The target is large ribosomal subunit protein eL18 from Dictyostelium discoideum.

Target sequence: MAIDKSKRFLRKTGRKTLVSQNPYHALLVKLYRFLARRTNSKFNKVVLKRLLQTKTNRPPVSISRIANLMKDRKSGKIAVCVGTVVDDERLLDCPKLTVCALRFTETARSRIVKAGGKALSFDQFALVRPRGNNTFLIKGVTKAREVYKHFGRAPGLPGSHARPYVRSEGIKFQRSKTRNP

Starting minibinder sequence: GDYWMIFYVKESKDNISVALYERDEDGELSYYQFVPSPDGENSFFDSDKDLEEFADKRLSDFKKISKKEALKKMDKGLDLLEEAIEEKLEND

Predicted structure:
Amino acid sequence: MAIDKSKRFLRKTGRKTLVSQNPYHALLVKLYRFLARRTNSKFNKVVLKRLLQTKTNRPPVSISRIANLMKDRKSGKIAVCVGTVVDDERLLDCPKLTVCALRFTETARSRIVKAGGKALSFDQFALVRPRGNNTFLIKGVTKAREVYKHFGRAPGLPGSHARPYVRSEGIKFQRSKTRNP
Amino acid sequence: GDYWMIFYVKESKDNISVALYERDEDGELSYYQFVPSPDGENSFFDSDKDLEEFADKRLSDFKKISKKEALKKMDKGLDLLEEAIEEKLEND
Repeated sequence: MAIDKSKRFLRKTGRKTLVSQNPYHALLVKLYRFLARRTNSKFNKVVLKRLLQTKTNRPPVSISRIANLMKDRKSGKIAVCVGTVVDDERLLDCPKLTVCALRFTETARSRIVKAGGKALSFDQFALVRPRGNNTFLIKGVTKAREVYKHFGRAPGLPGSHARPYVRSEGIKFQRSKTRNP
Repeated sequence: GDYWMIFYVKESKDNISVALYERDEDGELSYYQFVPSPDGENSFFDSDKDLEEFADKRLSDFKKISKKEALKKMDKGLDLLEEAIEEKLEND
């Protein structure tokens, strides 16, 4: 059997069109398509990709997580979150942060501003950093956690077969050598 | 649930601000404000605010508009924003 269905391994990755009915999100997608094209910036291309993701792939990010991620970074960097920034009552002292997000809860925005920082939307941020220089793009996705849920891929499930990928780049295993004599 | 949006606009010669309230399919209320200025109000999530009280307090200089008109204003505002970005990039 020599017929090769190599197209089976060519899958589209990432969403190309917006699902949301919200015209503000559509405006932001248009803006970042313009920016990605005009600046040819990888940052802008990544932001565009994340703006097209569904709400499930944009879980909220707390100000405490943002503060922790930014504590070792130089002053003047803008934390960028394509998602919702929420307050964390357990955070006693909010540091001075400049944060860009799709949304802020009122309490999160208030704490950022009261600490002397700034909360920016993406339309405002585009004027400040059109190329995305001097920023830190925060991951809002916990894919390792989602994959860890393992909805029935547990061992013993009929038809379930985890195919571990060899991390090495070279040929890890030759098929012809797996034959038993 | 019931999906809906309400739109407001504040327009001057050189600036267009569009505010919108959204109730999404999950029933969550969100406020967004398109303001191409670093100092303007921005989006926040606020599920417990009375909409009319919020509009009276924060949007007193805004005018309620239809979705069709809001889309036109947002398109115009986006054009202005892109022009401002072009000028900034040229002054790199």

Every structure and outcome here is a computer prediction, and none has been tested in the lab.

Round 1. Do D39E and F44L disrupt the binder's association with the target?

Prediction: No, association is about the same, so the starting design stays.

On the binder's fourth strand, Phe44 rests against target Phe104, while the smaller leucine meets target Arg103 instead. In a nearby binder loop, Asp39 has no steady partner, and the longer glutamate only grazes target Gln124. This looks like an even trade.

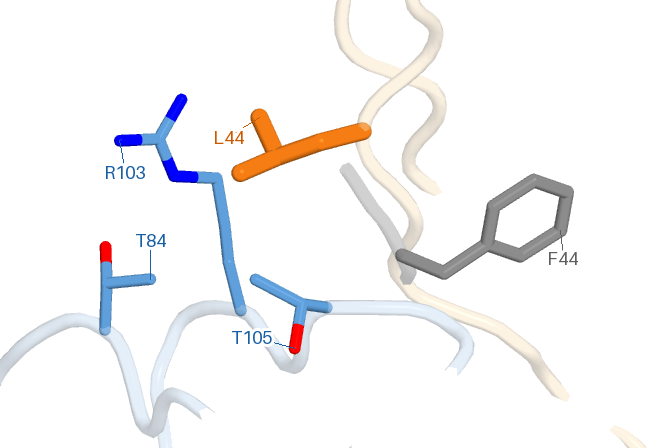
F44L near target Thr84, Arg103 and Thr105, with the old binder overlaid on the new pose, the old side chain gray, the new one orange and target residues blue. Here and below, any dashes link polar atoms that lie close in one sampled model; the description keeps to bonds found in a majority of the models.

Round 2. Is the variant with D2K, L20F and S43I a stronger binder?

Prediction: No, it binds about as well, and the edits are dropped.

Binder Leu20 touches target Pro23, and phenylalanine extends that reach to target Asn22 and Tyr24. Binder Ile43 lies against target Glu106 and Arg109, where serine had no lasting contact. Binder position 2 stays unengaged. The added contact brings no clear benefit.

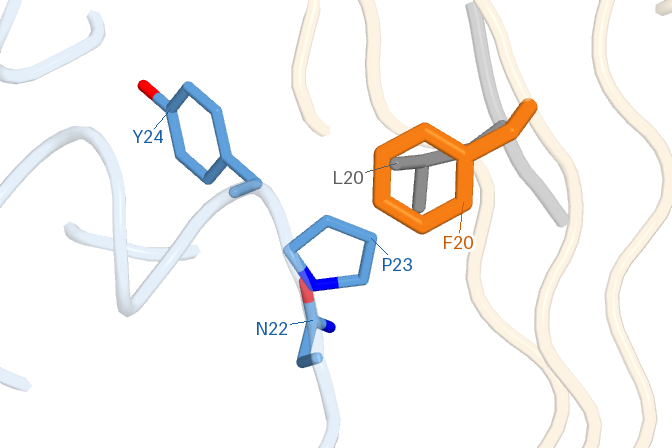
L20F beside target Asn22, Pro23 and Tyr24.

Round 3. Are Y32H and E41Y bad news for binding?

Prediction: No, the news is neutral, and the starting design remains the best so far.

Histidine at binder position 32 keeps tyrosine's contacts with target Tyr24 and Arg103, plausibly because it is also a flat ring. Binder Glu41 only brushes target Gln124, whereas Tyr41 hydrogen-bonds to target Glu106 and leans on Arg109. Elsewhere, a backbone hydrogen bond from binder Val35 to target Asp123 disappears, perhaps offsetting those additions.

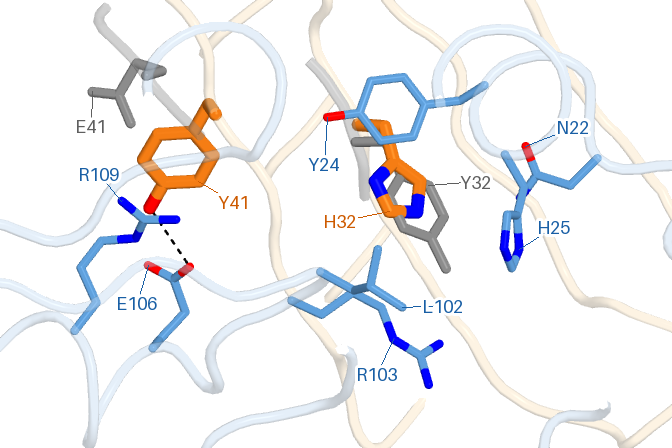
Y32H and E41Y with target Tyr24, Arg103, Glu106 and Arg109.

Round 4. Could F44L and A84K give the target a stronger partner than the best design so far?

Prediction: Yes, a slightly stronger partner, and both edits carry forward.

This time binder Leu44 replaces phenylalanine's packing against target Phe104 with a backbone-to-backbone hydrogen bond to it, and nestles against target Arg103 and Thr105. On the binder's second helix, the long Lys84 side chain settles against target Leu127, which alanine hardly reached. Binder Asn42 also gains a hydrogen bond to target Tyr24. Either edit could be responsible.

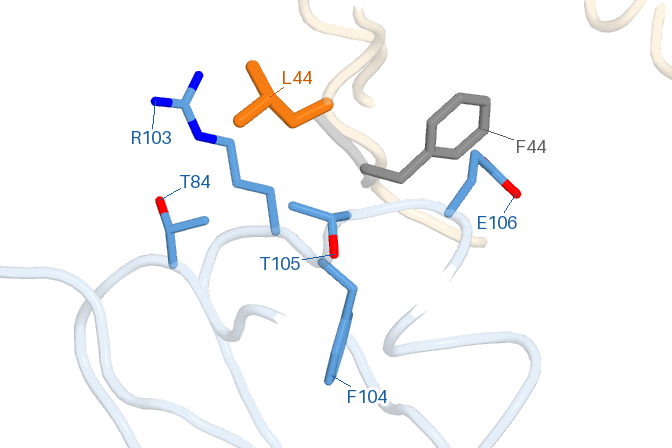
F44L among target Arg103, Phe104, Thr105 and Glu106.

Round 5. Does V35R disrupt the binder's association with the target?

Prediction: Yes, association is weakened, so the edit is left behind.

Valine and arginine both bond to target Asp123 through the backbone of this binder loop, and the new positive charge finds no salt bridge. Elsewhere, binder Glu28 loses its salt bridge to target Arg103, and binder Pro38 its backbone bond to target Gln124. The bulky arginine may unsettle its surroundings.

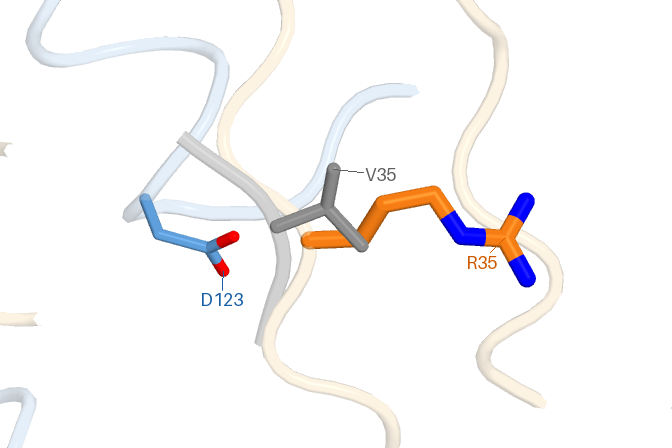
V35R next to target Asp123.

Round 6. Is the variant with N42M and I85V a stronger binder?

Prediction: No, it is a weaker binder, and neither edit is kept.

Binder Asn42 hydrogen-bonds to target Tyr24 and to the backbone of target Leu102 and Phe104. Methionine, which lacks asparagine's polar amide, has only a backbone bond to target Arg109. On the binder's second helix, shortening Ile85 to valine keeps target Phe34 and Ala126 within reach but gives up Leu35. Both losses could matter.

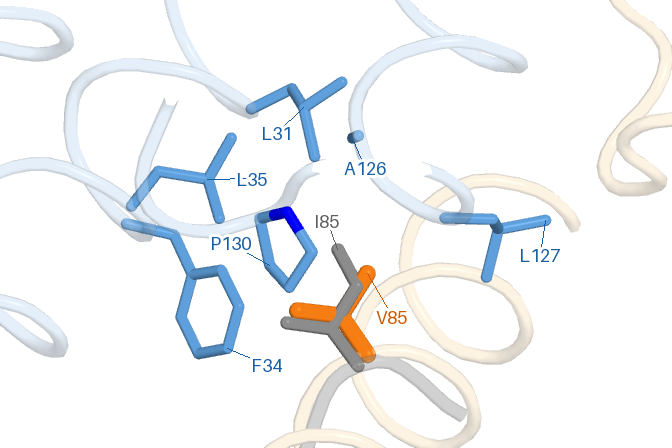
I85V facing target Phe34, Leu35, Ala126 and Leu127.

Round 7. Is D39E bad news for binding?

Prediction: No, it is modestly good news: binding rises slightly, and the edit joins F44L and A84K.

Binder Asp39 only skims target Gln124, while Glu39 bonds to it through the backbone. Neighboring binder Gly40 gains a backbone bond to target Arg109, so the benefit may come from how the loop sits. This design differs from the neutral round 1 variant only by A84K, which suggests that the lysine contributes too.

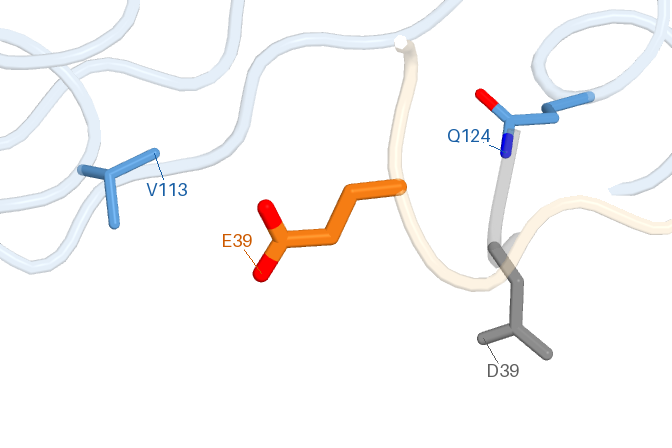
D39E with target Val113 and Gln124.

Round 8. Would D24Q, S30D and E39T give the target a stronger partner than the best design so far?

Prediction: No, a weaker one, so the edits are set aside.

Neutral glutamine at binder position 24 gives up aspartate's salt bridge to target Lys55, and binder Asp26 loses its bridge to that lysine as well. Binder Asp30 turns serine's hydrogen bond with target Arg103 into a salt bridge, and binder Thr39 retains the backbone bond to target Gln124. The lost charge pairing is the likeliest cost, though it is not tested alone.

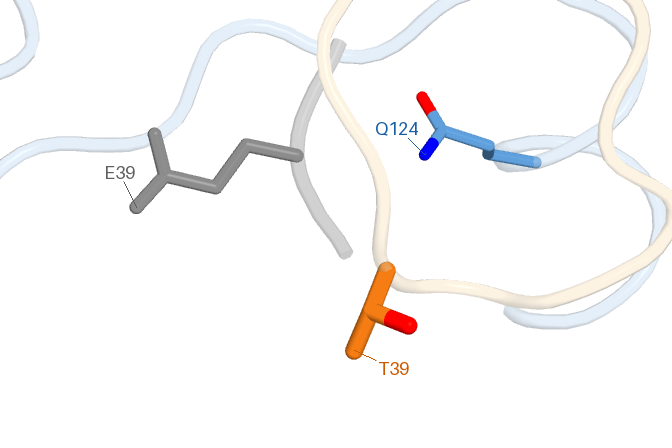
E39T near target Gln124, with the old binder overlaid on the new pose.

Round 9. Do M5W and N42M disrupt the binder's association with the target?

Prediction: Yes, association is disrupted, and the best design so far stands.

On the binder's first strand, Trp5 keeps methionine's contacts with target Asn22 and Pro23 and adds Gln21, Lys177 and Thr178. Binder Met42 finds new neighbors in target Leu120, Ser121 and Gln124, but again forfeits the hydrogen bonds to target Tyr24, Leu102 and Phe104. The whole binder also moves. Extra bulk seems a poor substitute for well-placed polar bonds.

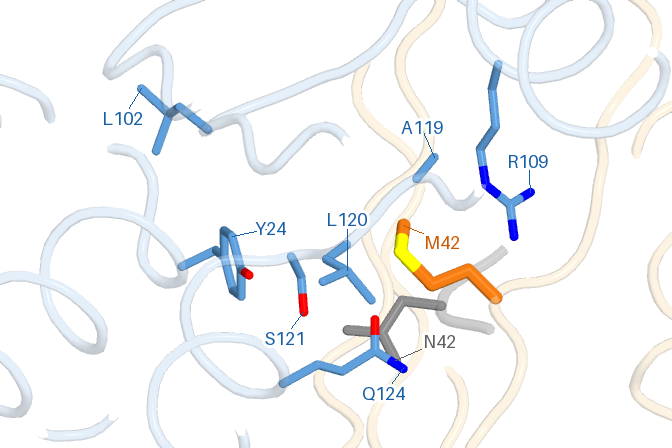
N42M amid target Tyr24, Leu102, Arg109, Leu120, Ser121 and Gln124.

Round 10. Is the variant with Y32I and S43P a stronger binder?

Prediction: No, it is a far weaker binder, and both edits are discarded.

In the best design so far, binder Ser43 hydrogen-bonds to target Glu106 and Arg109, but proline holds on to neither. With its constrained backbone and no amide hydrogen, proline may also distort the fourth strand. Binder Ile32 still meets target Tyr24 but loses tyrosine's contact with Arg103, and the binder settles into a different position. The damage could come from either edit or both.

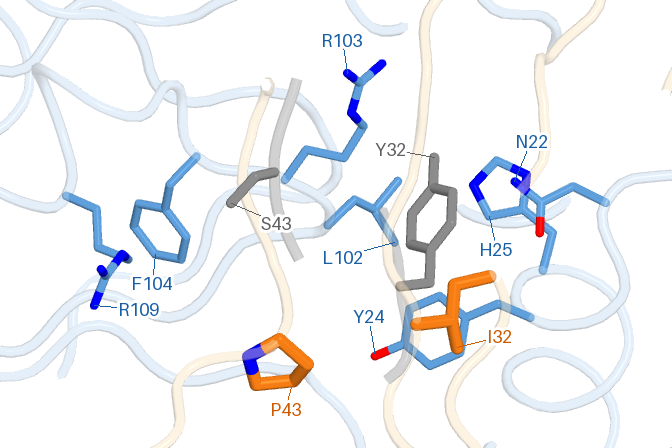
Y32I and S43P with target Tyr24, Arg103, Phe104 and Arg109.

Round 11. Are M5Q, V35S and S43I bad news for binding?

Prediction: No, good news: binding rises, and all three carry forward.

Binder Ile43 exchanges serine's hydrogen bonds for packing against target Glu106 and Arg109, whose carbon stems can suit a nonpolar neighbor. Binder Glu41 gains a salt bridge to that arginine. Binder Ser35 keeps valine's backbone bond to target Asp123 without the packing, and binder Gln5 sits more loosely than methionine by target Asn22 and Pro23. S43I was part of a neutral set in round 2, so the credit stays with the combination.

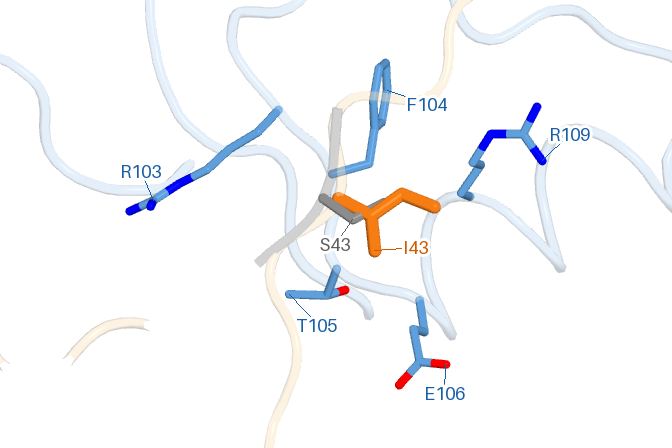
S43I alongside target Thr105, Glu106 and Arg109.

Round 12. Could S30W, E41W and I85V give the target a stronger partner than the best design so far?

Prediction: No, a weaker one, and none of them is retained.

Both tryptophans replace polar links with simple packing: binder position 30 loses its hydrogen bond to target Arg103, and position 41 its salt bridge to target Arg109. Binder Val85 falls short of target Leu35 and Leu127, which isoleucine reaches. As in round 6, the shorter side chain is a suspect, but other edits accompany it.

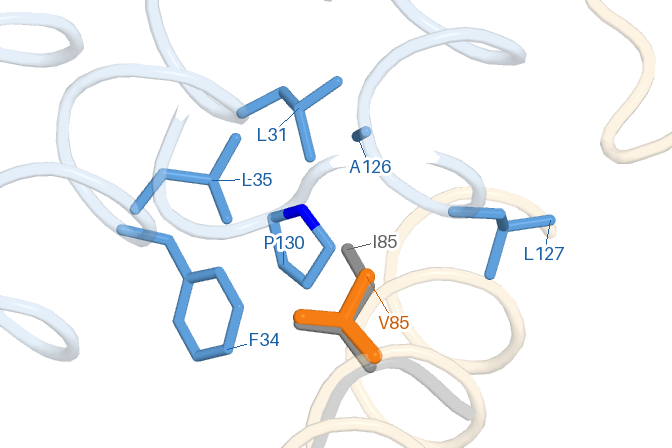
I85V with target Leu31, Phe34, Leu35, Ala126 and Leu127.

Round 13. Does L71W disrupt the binder's association with the target?

Prediction: No, association is essentially unaffected, and leucine stays.

Binder Leu71, on the second helix, touches target Pro23. Tryptophan covers target Asn22 and Ala26 as well, while binder Glu39 and Gly40 lose backbone bonds to target Gln124 and Arg109, respectively. There appears to be room for a large ring here, but no net reward.

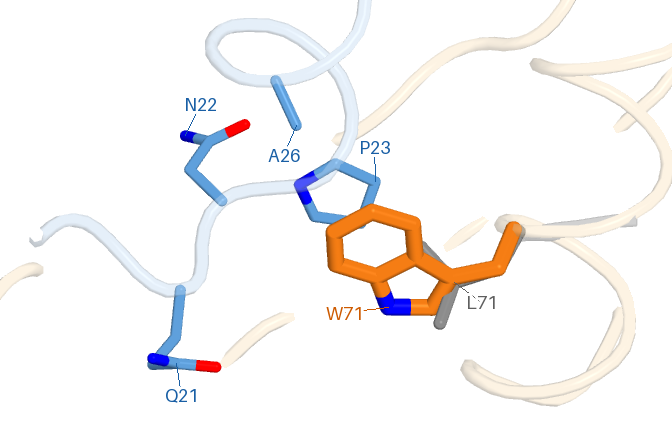
L71W near target Asn22, Pro23 and Ala26, with the old binder overlaid on the new pose.

Round 14. Is the variant with G1D and S30D a stronger binder?

Prediction: No, it binds about as well, so nothing is carried forward.

Binder position 1 has no steady target contact either way. Binder Asp30 again swaps a hydrogen bond for a salt bridge with target Arg103, while binder Tyr32 loses contact with that arginine. Aspartate seems tolerated here, which points toward the other edits as the trouble in round 8.

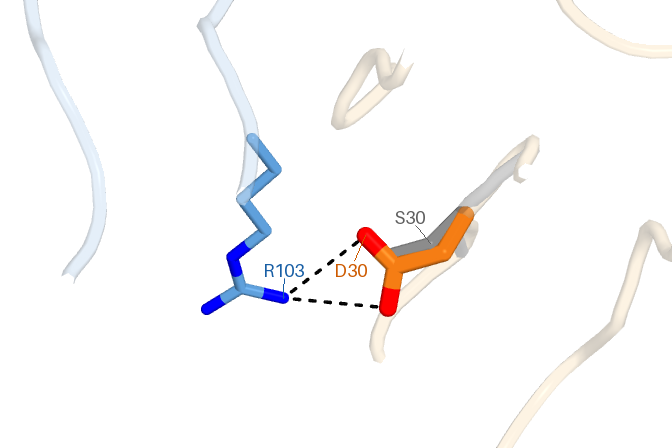
S30D beside target Arg103.

Round 15. Are D75E and E86D bad news for binding?

Prediction: No, it is neutral news, and the best design so far is unchanged.

Both edits alter side-chain length on the binder's second helix while preserving negative charge. Binder position 75 still pairs with target Lys30, and position 86 still pairs with target Arg38 and touches target Phe34. Charge may matter more than exact reach at these sites.

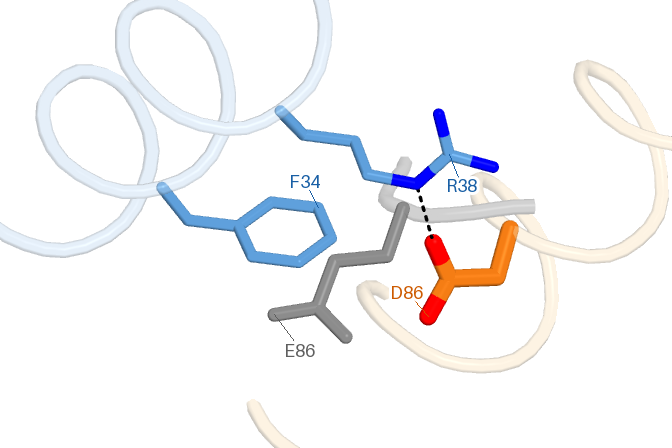
E86D with target Phe34 and Arg38.

Round 16. Would F34M and E39Q give the target a stronger partner than the best design so far?

Prediction: No, an equivalent one, and the edits are not adopted.

Methionine at binder position 34 keeps phenylalanine's contacts with target Tyr24 and Leu27, though not Asp123, so a flexible nonpolar chain seems able to stand in for the ring. Binder Gln39 loses glutamate's backbone bond to target Gln124, and binder Ser37 and Gly40 lose theirs too. The contacts do not explain why this costs so little.

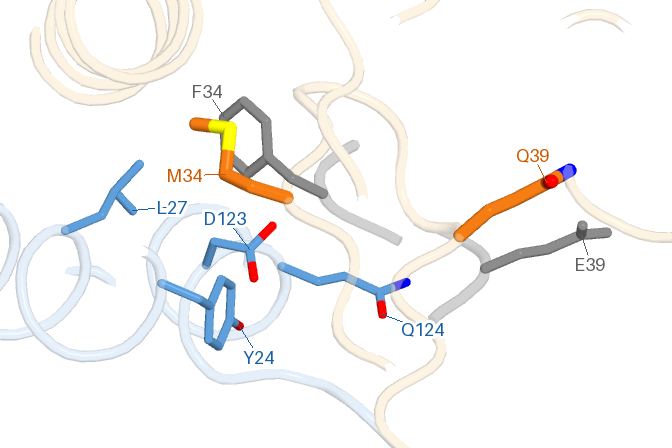
F34M and E39Q with target Tyr24, Leu27, Asp123 and Gln124.

The best design overall is the round 11 variant, carrying M5Q, V35S, D39E, S43I, F44L and A84K. It is predicted to be a far better binder than the starting design, and its interface is modelled with confidence.

Final sequence: GDYWQIFYVKESKDNISVALYERDEDGELSYYQFSPSPEGENILFDSDKDLEEFADKRLSDFKKISKKEALKKMDKGLDLLEEKIEEKLEND

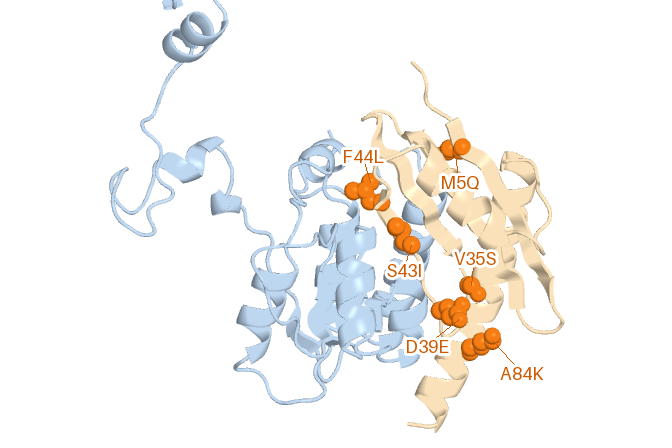
The whole final complex, with the target pale blue, the binder pale orange and side chains that differ from the start as orange spheres.

So what does this target want from a binder? The predictions favor a helix with a nonpolar face, where binder Met74, Leu78, Leu81, Ile85 and Leu89 cover target Leu27, Leu31, Phe34, Leu35, Leu127 and Pro130. Lysine appears preferable to alanine at binder position 84. Beside target Tyr24, they favor a flat ring at binder position 32 and accept phenylalanine or methionine at 34.

Along the binder's fourth strand, the favored combination is a hydrogen-bonding Asn42 followed by nonpolar Ile43 and Leu44, lying against the target stretch from Leu102 to Arg109. The preceding binder loop meets target Asp123 and Gln124 through its backbone. Acidic side chains answer the target's positive charges: binder positions 24, 26 and 28 pair with target Lys55, 41 with Arg109, 75 with Lys30 and 86 with Arg38.

The predictions disfavor arginine at binder position 35. With less certainty, since these edits come in groups, they also argue against methionine at 42, valine at 85, losing the charge at 24, tryptophans at 30 and 41, and above all proline at 43 together with isoleucine at 32. Throughout, larger side chains that simply touch more of the target bring no reliable gain in predicted binding.